# Designing a minibinder for an aldehyde-activating protein

The target is the aldehyde-activating protein from Hyphomonadaceae, or possibly one domain of it.

Target sequence: MAKGQCLCGALSFEVEGDPLWSAICHCESCRRATSSPFTAFVGFSRDSVRWTGDTPASYAHSEKAERLFCKKCGSQIAYMSNSRTDQIDLYTASFEDPNAFAPTKTAFREEALSFIHAIPNLPDWN

Starting binder sequence: GALRIVDESIRAARRIIRKPTEDNMDDLLDSIEQLEEIAEEEGLEGNEYYRRVISMARAAIREGGFGTREEFEEIYDLLRALRRDVRRQ

Folding the sequences together gives this model.
Amino acid sequence: MAKGQCLCGALSFEVEGDPLWSAICHCESCRRATSSPFTAFVGFSRDSVRWTGDTPASYAHSEKAERLFCKKCGSQIAYMSNSRTDQIDLYTASFEDPNAFAPTKTAFREEALSFIHAIPNLPDWN
Amino acid sequence: GALRIVDESIRAARRIIRKPTEDNMDDLLDSIEQLEEIAEEEGLEGNEYYRRVISMARAAIREGGFGTREEFEEIYDLLRALRRDVRRQ
């Protein structure tokens, strides 16, 4: 059993079982949805997830897809699609231990921002 | 009919090739699922291109989506080949 939450803690969740997949996503939709240069998702069966605080608010990305977020703090938590009706994509950074779900795949690699490759060699600010 | 759904799938494949996003990938998968729903009725189950498209779509669902432009381009090519066979029916 793994746990996760939004920034403010009002929205939280628990998941049971093994993830279906874990991936970095470089697509523009993910970047805009999170205002981040890339993101990471962990895929679970929808039946594996239990909301343990506020229920998420929903943004209808399209007729076939929605993005779930905390109505109090705005944290993006999940993506759901009608083409994958048994799955929910949970943002890896929302888990209490995101390192437990290290990505094993990269999606939409050709959409990656060019500076991603420089990250390991950037000097420390501090 | 089969031709219409195949054409819709080709258009979806072109969209994801041009703008690779998770939502465009899911649109392609949806169109392929519609194709699968009519496959027996339309006599597609024996077609090699159809079987390869379905195999790739099933793999994508297990993996949360396709990973490369090359894979999307292959789907596109297979759908076009399928369309040619459907037109000859």

All structures and binding outcomes here are computational estimates, and none has been measured.

## Helix 2 and its neighbors

Trial 1. Binder Asp23, in helix 2, hydrogen-bonds to target Ser29 and His61 and rests against that histidine. How does Asp23Gln compare with the starting design?

Prediction: It ranks lower, so the starting design remains the baseline, the running best on which each trial is built. The variant has no reliable pose, but the site may prefer a short, charged side chain to a longer, neutral one.

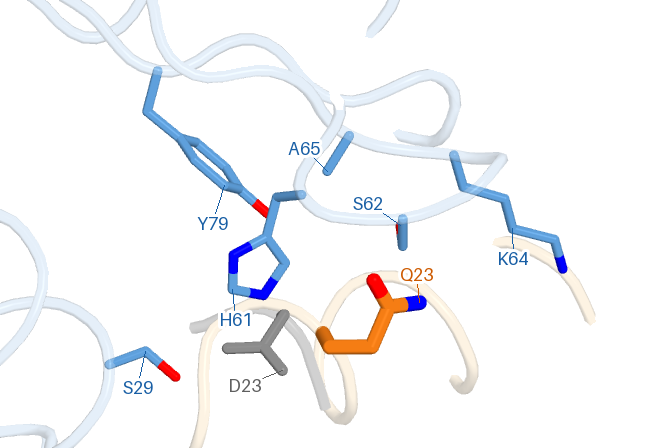
Asp23Gln is overlaid on the baseline pose, with the old side chain gray, the new one orange and target residues, including Ser29 and His61, blue. Here and below, any dashes link polar atoms that lie close in one sampled model; the text counts only contacts that most of the models share.

Trial 2. Farther along helix 2, binder Glu33 only grazes target Ser83. What does Glu33Asn do?

Prediction: The variant is predicted to bind more tightly and becomes the baseline. Asn33 hydrogen-bonds to the backbone of target Ser83, and binder Ile61 now leans on target Arg84. The shorter amide probably fits the distance to that backbone better.

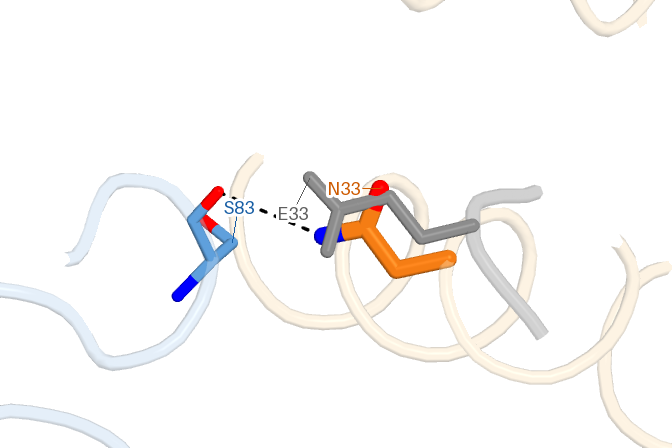
Glu33Asn is shown beside target Ser83.

Trial 3. In the binder's helix 2, Asp26 hydrogen-bonds to target Tyr79, Ser81 and Ser83 and forms a salt bridge with target Arg84, while Leu29 brushes target Ser83. Binder Glu63, in helix 3, pairs with target Lys105. How do Asp26Glu, Leu29His and Glu63Leu fare together?

Prediction: They rank far lower and are dropped. No dependable binding mode emerges. A longer acid at position 26 could upset the hydrogen bonding, but this trial cannot separate the three changes.

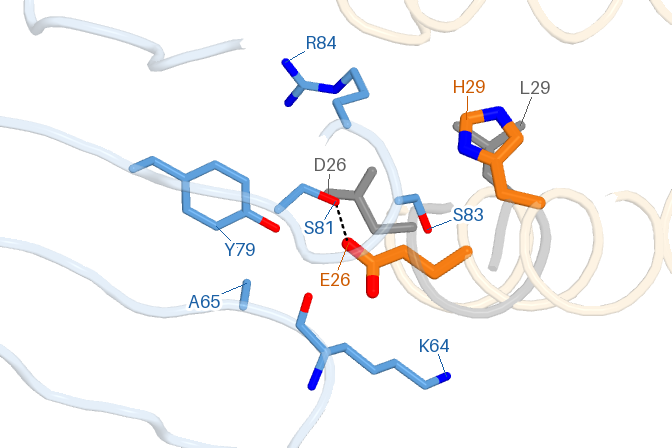
Asp26Glu and Leu29His appear near target Tyr79, Ser81, Ser83 and Arg84.

Trial 4. Binder Asp27, in helix 2, forms a salt bridge with target Lys64. Binder Arg62, in helix 3, lightly meets target Leu20, Trp21 and Gln87, and the binder's loop residue Gly67 skims target Phe108. What follows from Asp27Tyr, Arg62His and Gly67Val?

Prediction: The combination badly underperforms in silico, and the baseline stands. Its placement on the target is uncertain. Losing a charge pair or stiffening a glycine loop might contribute, though neither is tested alone.

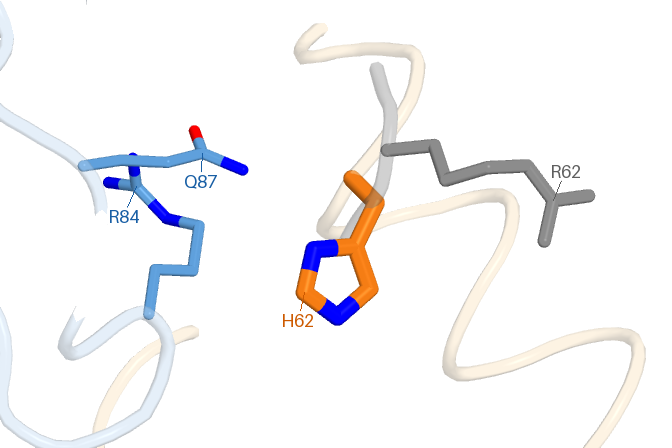
Arg62His is superimposed on the baseline pose near target Arg84 and Gln87.

## The charged patches and target Phe108

Trial 5. Binder Arg69, in helix 4, makes a salt bridge with target Glu110. What is the effect of Arg69Tyr?

Prediction: Binding is expected to be much weaker, so Arg69 stays. The complex cannot be modelled reliably. Tyrosine has no positive charge to offer this acidic patch, which is a plausible cause.

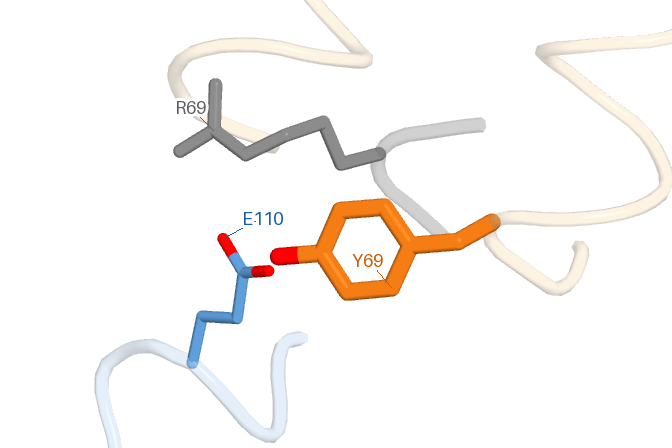
Arg69Tyr is drawn with target Glu110.

Trial 6. Binder Pro20, in the loop before helix 2, sits against target Phe108 and Glu111. Where does Pro20Val rank?

Prediction: It ranks far below the baseline and is set aside. No convincing pose is found. Valine is also nonpolar, so what is missing may be proline's ring shape or its restraint on the backbone.

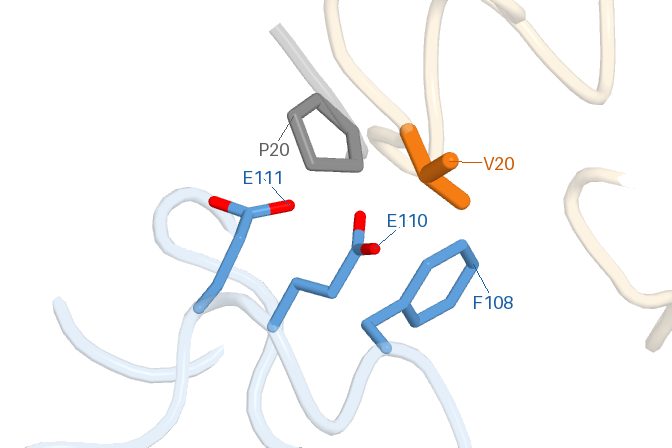
Pro20Val is shown with target Phe108, Glu110 and Glu111.

Trial 7. The binder's loop residue Lys19 pairs with target Glu28, and its Leu29 grazes target Ser83. Binder Gly64, in the loop after helix 3, makes faint contact with target Trp21, Arg84 and Gln87. What happens with Lys19His, Leu29Ser and Gly64Glu?

Prediction: Much weaker binding is predicted, and none of the changes is kept. Without a trustworthy structure, a lost salt bridge, a lost hydrophobic side chain and crowding at the former glycine all remain possible causes.

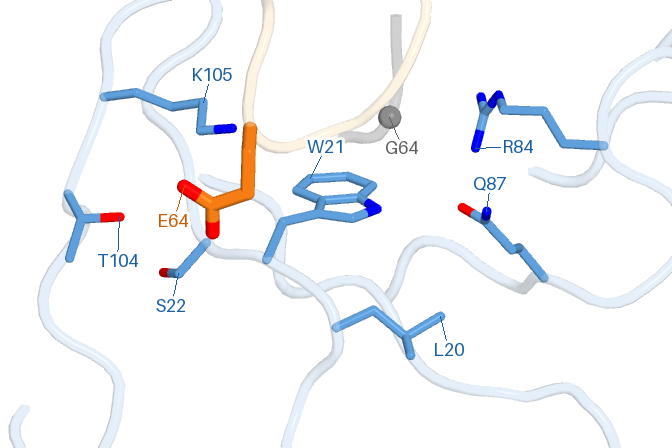
Gly64Glu is placed on the baseline pose among target residues including Trp21, Arg84 and Gln87.

Trial 8. Binder Glu63 reaches from helix 3 to form its salt bridge with target Lys105. How does Glu63Val perform?

Prediction: It underperforms by a wide margin in silico, leaving the baseline in place. Its contacts cannot be assigned with confidence. Valine is hydrophobic and branches close to the backbone, so it may suit neither the helix nor the charged neighbor.

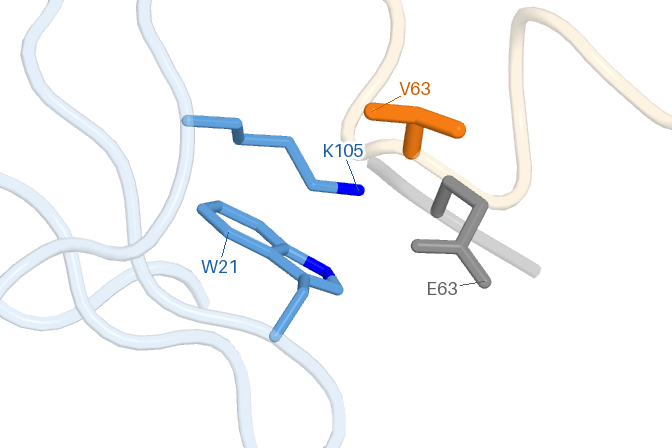
Glu63Val is overlaid on the baseline pose beside target Trp21 and Lys105.

Trial 9. Binder Pro20 lies against target Phe108 and the acidic Glu111. What does Pro20Lys bring?

Prediction: This variant ranks far lower, and proline is retained. The binder finds no well-defined position. Any attraction to the nearby glutamates seems insufficient, and together with the valine result this suggests that the loop depends on proline's geometry.

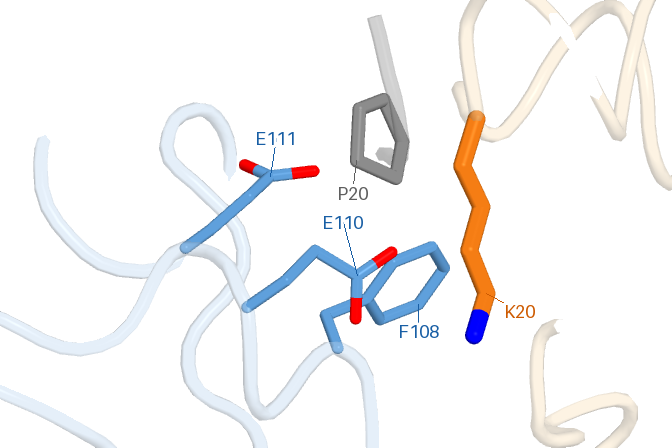
Pro20Lys appears alongside target Phe108, Glu110 and Glu111.

## Along helix 2

Trial 10. Binder Leu29 has only glancing contact with target Ser83. How does Leu29Gln compare?

Prediction: It is predicted to bind far more weakly and is discarded. No reliable pose results, and the slight original contact does not explain so large an effect. Leucine may help hold the binder's helices together, which would also fit the poor showing of the combinations containing histidine or serine here.

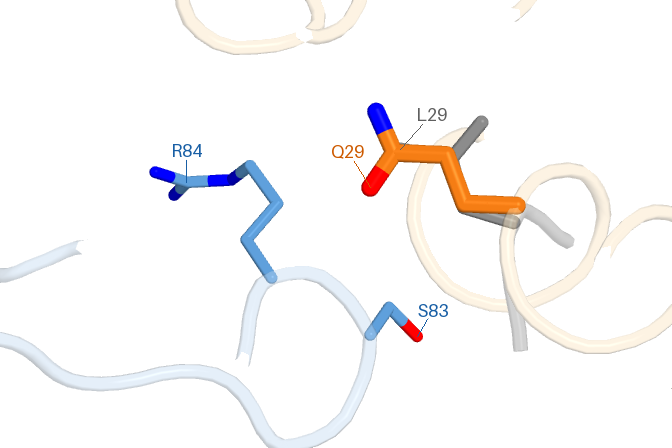
Leu29Gln is shown near target Ser83 and Arg84.

Trial 11. At the start of helix 2, binder Glu22 rests on target Tyr79 and pairs with target Arg84, but lies near the like charge of target Asp89. What comes of Glu22Pro?

Prediction: The design drops far in rank, so the baseline holds. Its docking is unresolved. Proline removes the repulsion, but it probably cannot reach into the site as a long side chain does, and it may distort the backbone.

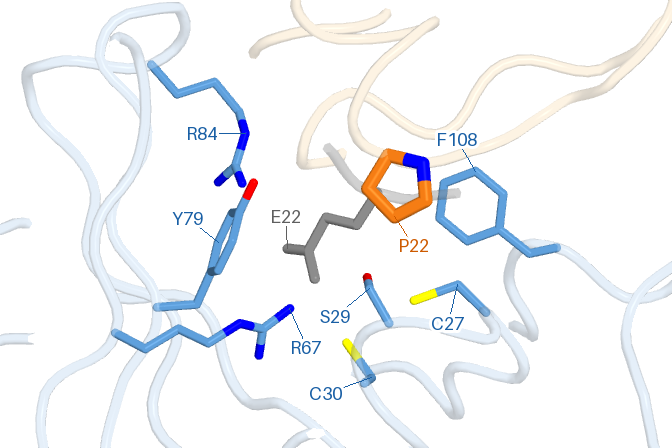
Glu22Pro is drawn among target residues including Cys30, Tyr79 and Arg84.

Trial 12. Binder Asp26 hydrogen-bonds to target Tyr79, Ser81 and Ser83 and pairs with target Arg84. How does the similarly shaped Asp26Asn fare?

Prediction: Computed binding is weaker, and Asp26 stays. Asn26 still bonds to target Tyr79 and Ser81 and has a backbone hydrogen bond with Ser83, but the salt bridge is gone. Binder Thr21 also loses its contact with target Cys27, and binder Asp23 its salt bridge with target Arg67. Charge appears to matter here as well as shape.

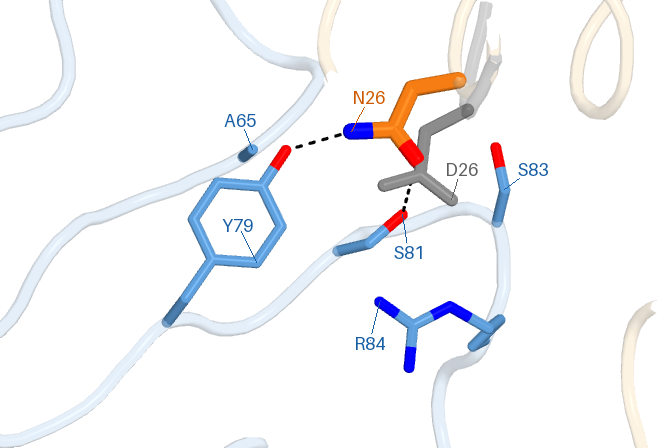
Asp26Asn is shown with target Tyr79, Ser81, Ser83 and Arg84.

Trial 13. Binder Glu36, late in helix 2, has no consistent contact with the target. What does Glu36Leu do?

Prediction: It ranks about the same and is not carried forward. Leu36 likewise has no steady partner. Contacts shift elsewhere: binder Glu22 trades target Arg84 for Arg67 and meets target Cys27 and Cys30, while binder Asp23 loses target Arg67 and binder Asp26 its hydrogen bond to target Ser81. These shifts may roughly cancel.

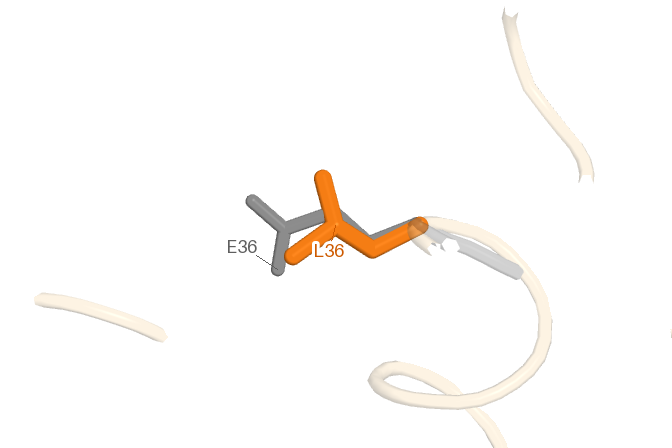
Glu36Leu is shown with no target residue close enough to draw.

Trial 14. Binder Glu22 still touches target Tyr79, attracted by target Arg84 and repelled by target Asp89. What happens when Glu22Lys reverses its charge?

Prediction: The variant is predicted to bind far more tightly and becomes the baseline. Lys22 forms a salt bridge with target Asp89 and nestles against target Cys30, Phe41 and Tyr79. The new charge pair and fuller packing apparently outweigh both the nearby positive charge of target Arg84 and a lost hydrogen bond between binder Asp23 and target His61.

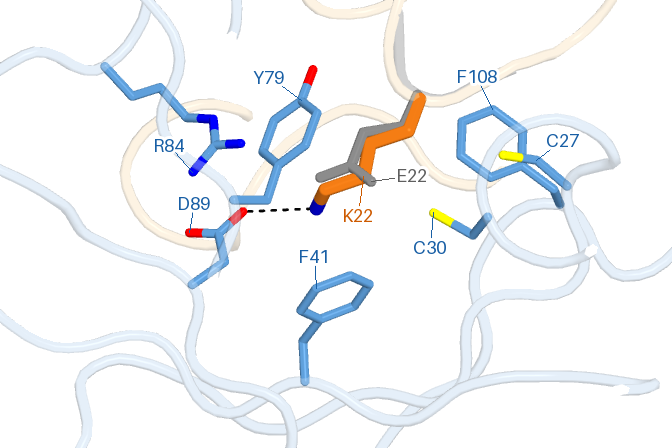
Glu22Lys appears among target Cys30, Phe41, Tyr79, Arg84 and Asp89.

## Around target Lys105 and Phe108

Trial 15. Binder Ile16, in helix 1, just reaches target Phe108. How does Ile16Leu rank?

Prediction: It is roughly level with the baseline, which keeps Ile16. Leucine makes the same marginal contact, so the two similar side chains seem interchangeable here.

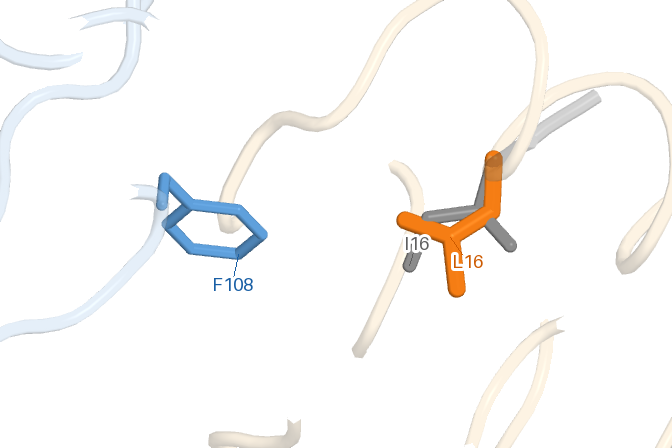
Ile16Leu is drawn beside target Phe108.

Trial 16. Binder Glu63, in helix 3, pairs with target Lys105. What is the result of Glu63Gln?

Prediction: Predicted binding is essentially unchanged, and Glu63 remains. Gln63 gives up the salt bridge and only brushes target Trp21 and Lys105. The charge pair therefore looks dispensable, and valine's penalty more likely reflects its shape or hydrophobicity, although that trial has an earlier baseline.

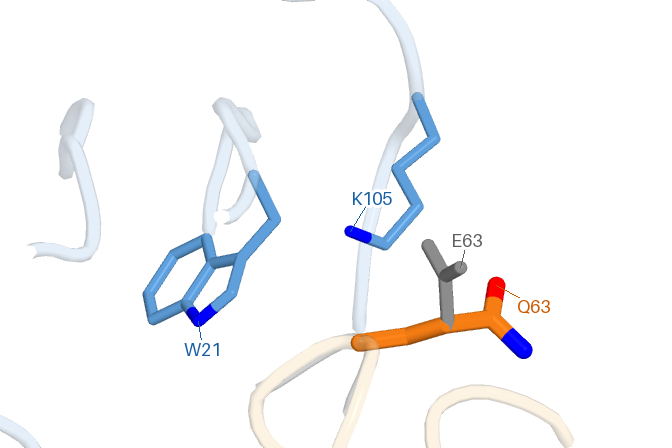
Glu63Gln is shown near target Trp21 and Lys105.

Trial 17. Binder Met25, in helix 2, lies against target Phe108. How does Met25Arg perform?

Prediction: It heavily underperforms in silico and is not adopted. Arg25 still contacts target Phe108 but brings a positive charge close to target Arg84. Repulsion, perhaps with the cost of partly burying a charge, is the likely reason.

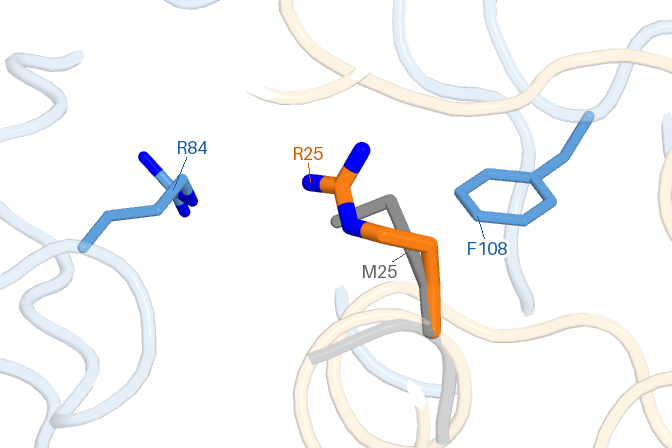
Met25Arg appears with target Arg84 and Phe108.

## The target loops at Lys64 and Ser83

Trial 18. In helix 2, binder Asp27 now only skims target Lys64, while binder Asp30 pairs with that lysine and touches target Ser83. In helix 3, binder Ile61 leans on target Arg84 and has a backbone hydrogen bond with target Gln87. What do Asp27Ser, Asp30Phe and Ile61Lys do together?

Prediction: They outperform the baseline in silico, and all are kept. Phe30 trades the salt bridge for packing against target Lys64, Asn82 and Ser83. Ser27 stays in light contact with target Lys64, and Lys61 keeps the backbone bond but no longer rests on target Arg84. The broad aromatic contact may help, but no change can be credited individually.

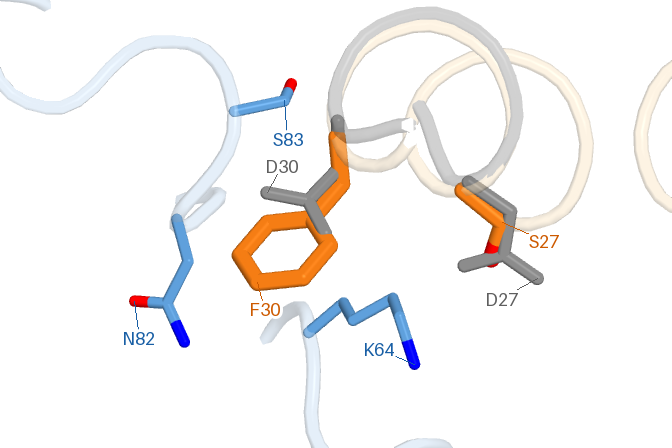
Asp30Phe and Asp27Ser are shown with target Lys64, Asn82 and Ser83.

## The whole interface

The best design overall comes from trial 18 and carries Glu22Lys, Asp27Ser, Asp30Phe, Glu33Asn and Ile61Lys. It ranks far higher than the start, and its interface is predicted with confidence.

Final binder sequence: GALRIVDESIRAARRIIRKPTKDNMDSLLFSINQLEEIAEEEGLEGNEYYRRVISMARAAKREGGFGTREEFEEIYDLLRALRRDVRRQ

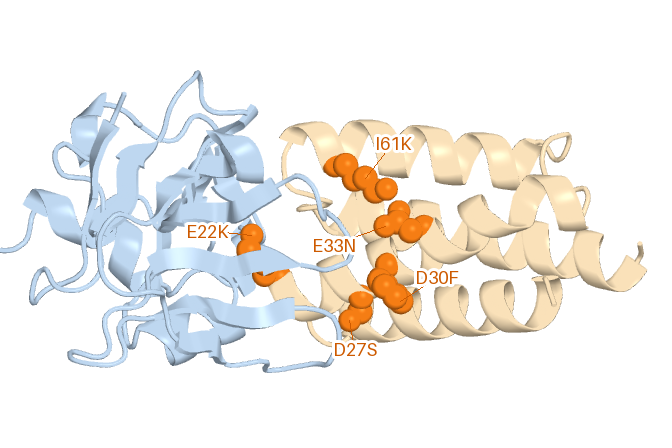
The final complex is shown with the target pale blue, the binder pale orange and the side chains that differ from the start as orange spheres.

The predictions favor an interface centered on the binder's helix 2. Position 22 does best with lysine, whose long chain lies along target Cys30, Phe41 and Tyr79 while its charge meets target Asp89. Binder positions 23 and 26 favor aspartate, paired with target Arg67 and Arg84 respectively, and neutral amides rank lower at both. Position 33 favors a short amide that can bond to the backbone of target Ser83. Phenylalanine at binder position 30 covers the neighboring target loops, though it is supported only in combination with Ser27 and Lys61.

Around this center, the predictions favor keeping binder Pro20 and an uncharged Met25 against target Phe108, which the untested binder Phe72 also contacts. They favor hydrophobic leucine at position 29 and a flexible polar residue, glutamate or glutamine, at 63. Arginine is preferred to tyrosine at 69, although its salt bridge is not among the final design's main contacts. Positions 16 and 36 tolerate leucine without gain.

The changes to avoid, on these predictions, are replacing the binder's loop proline, putting proline at 22 or valine at 63, making position 29 polar, and placing a positive charge near target Arg84 without an acidic partner to balance it.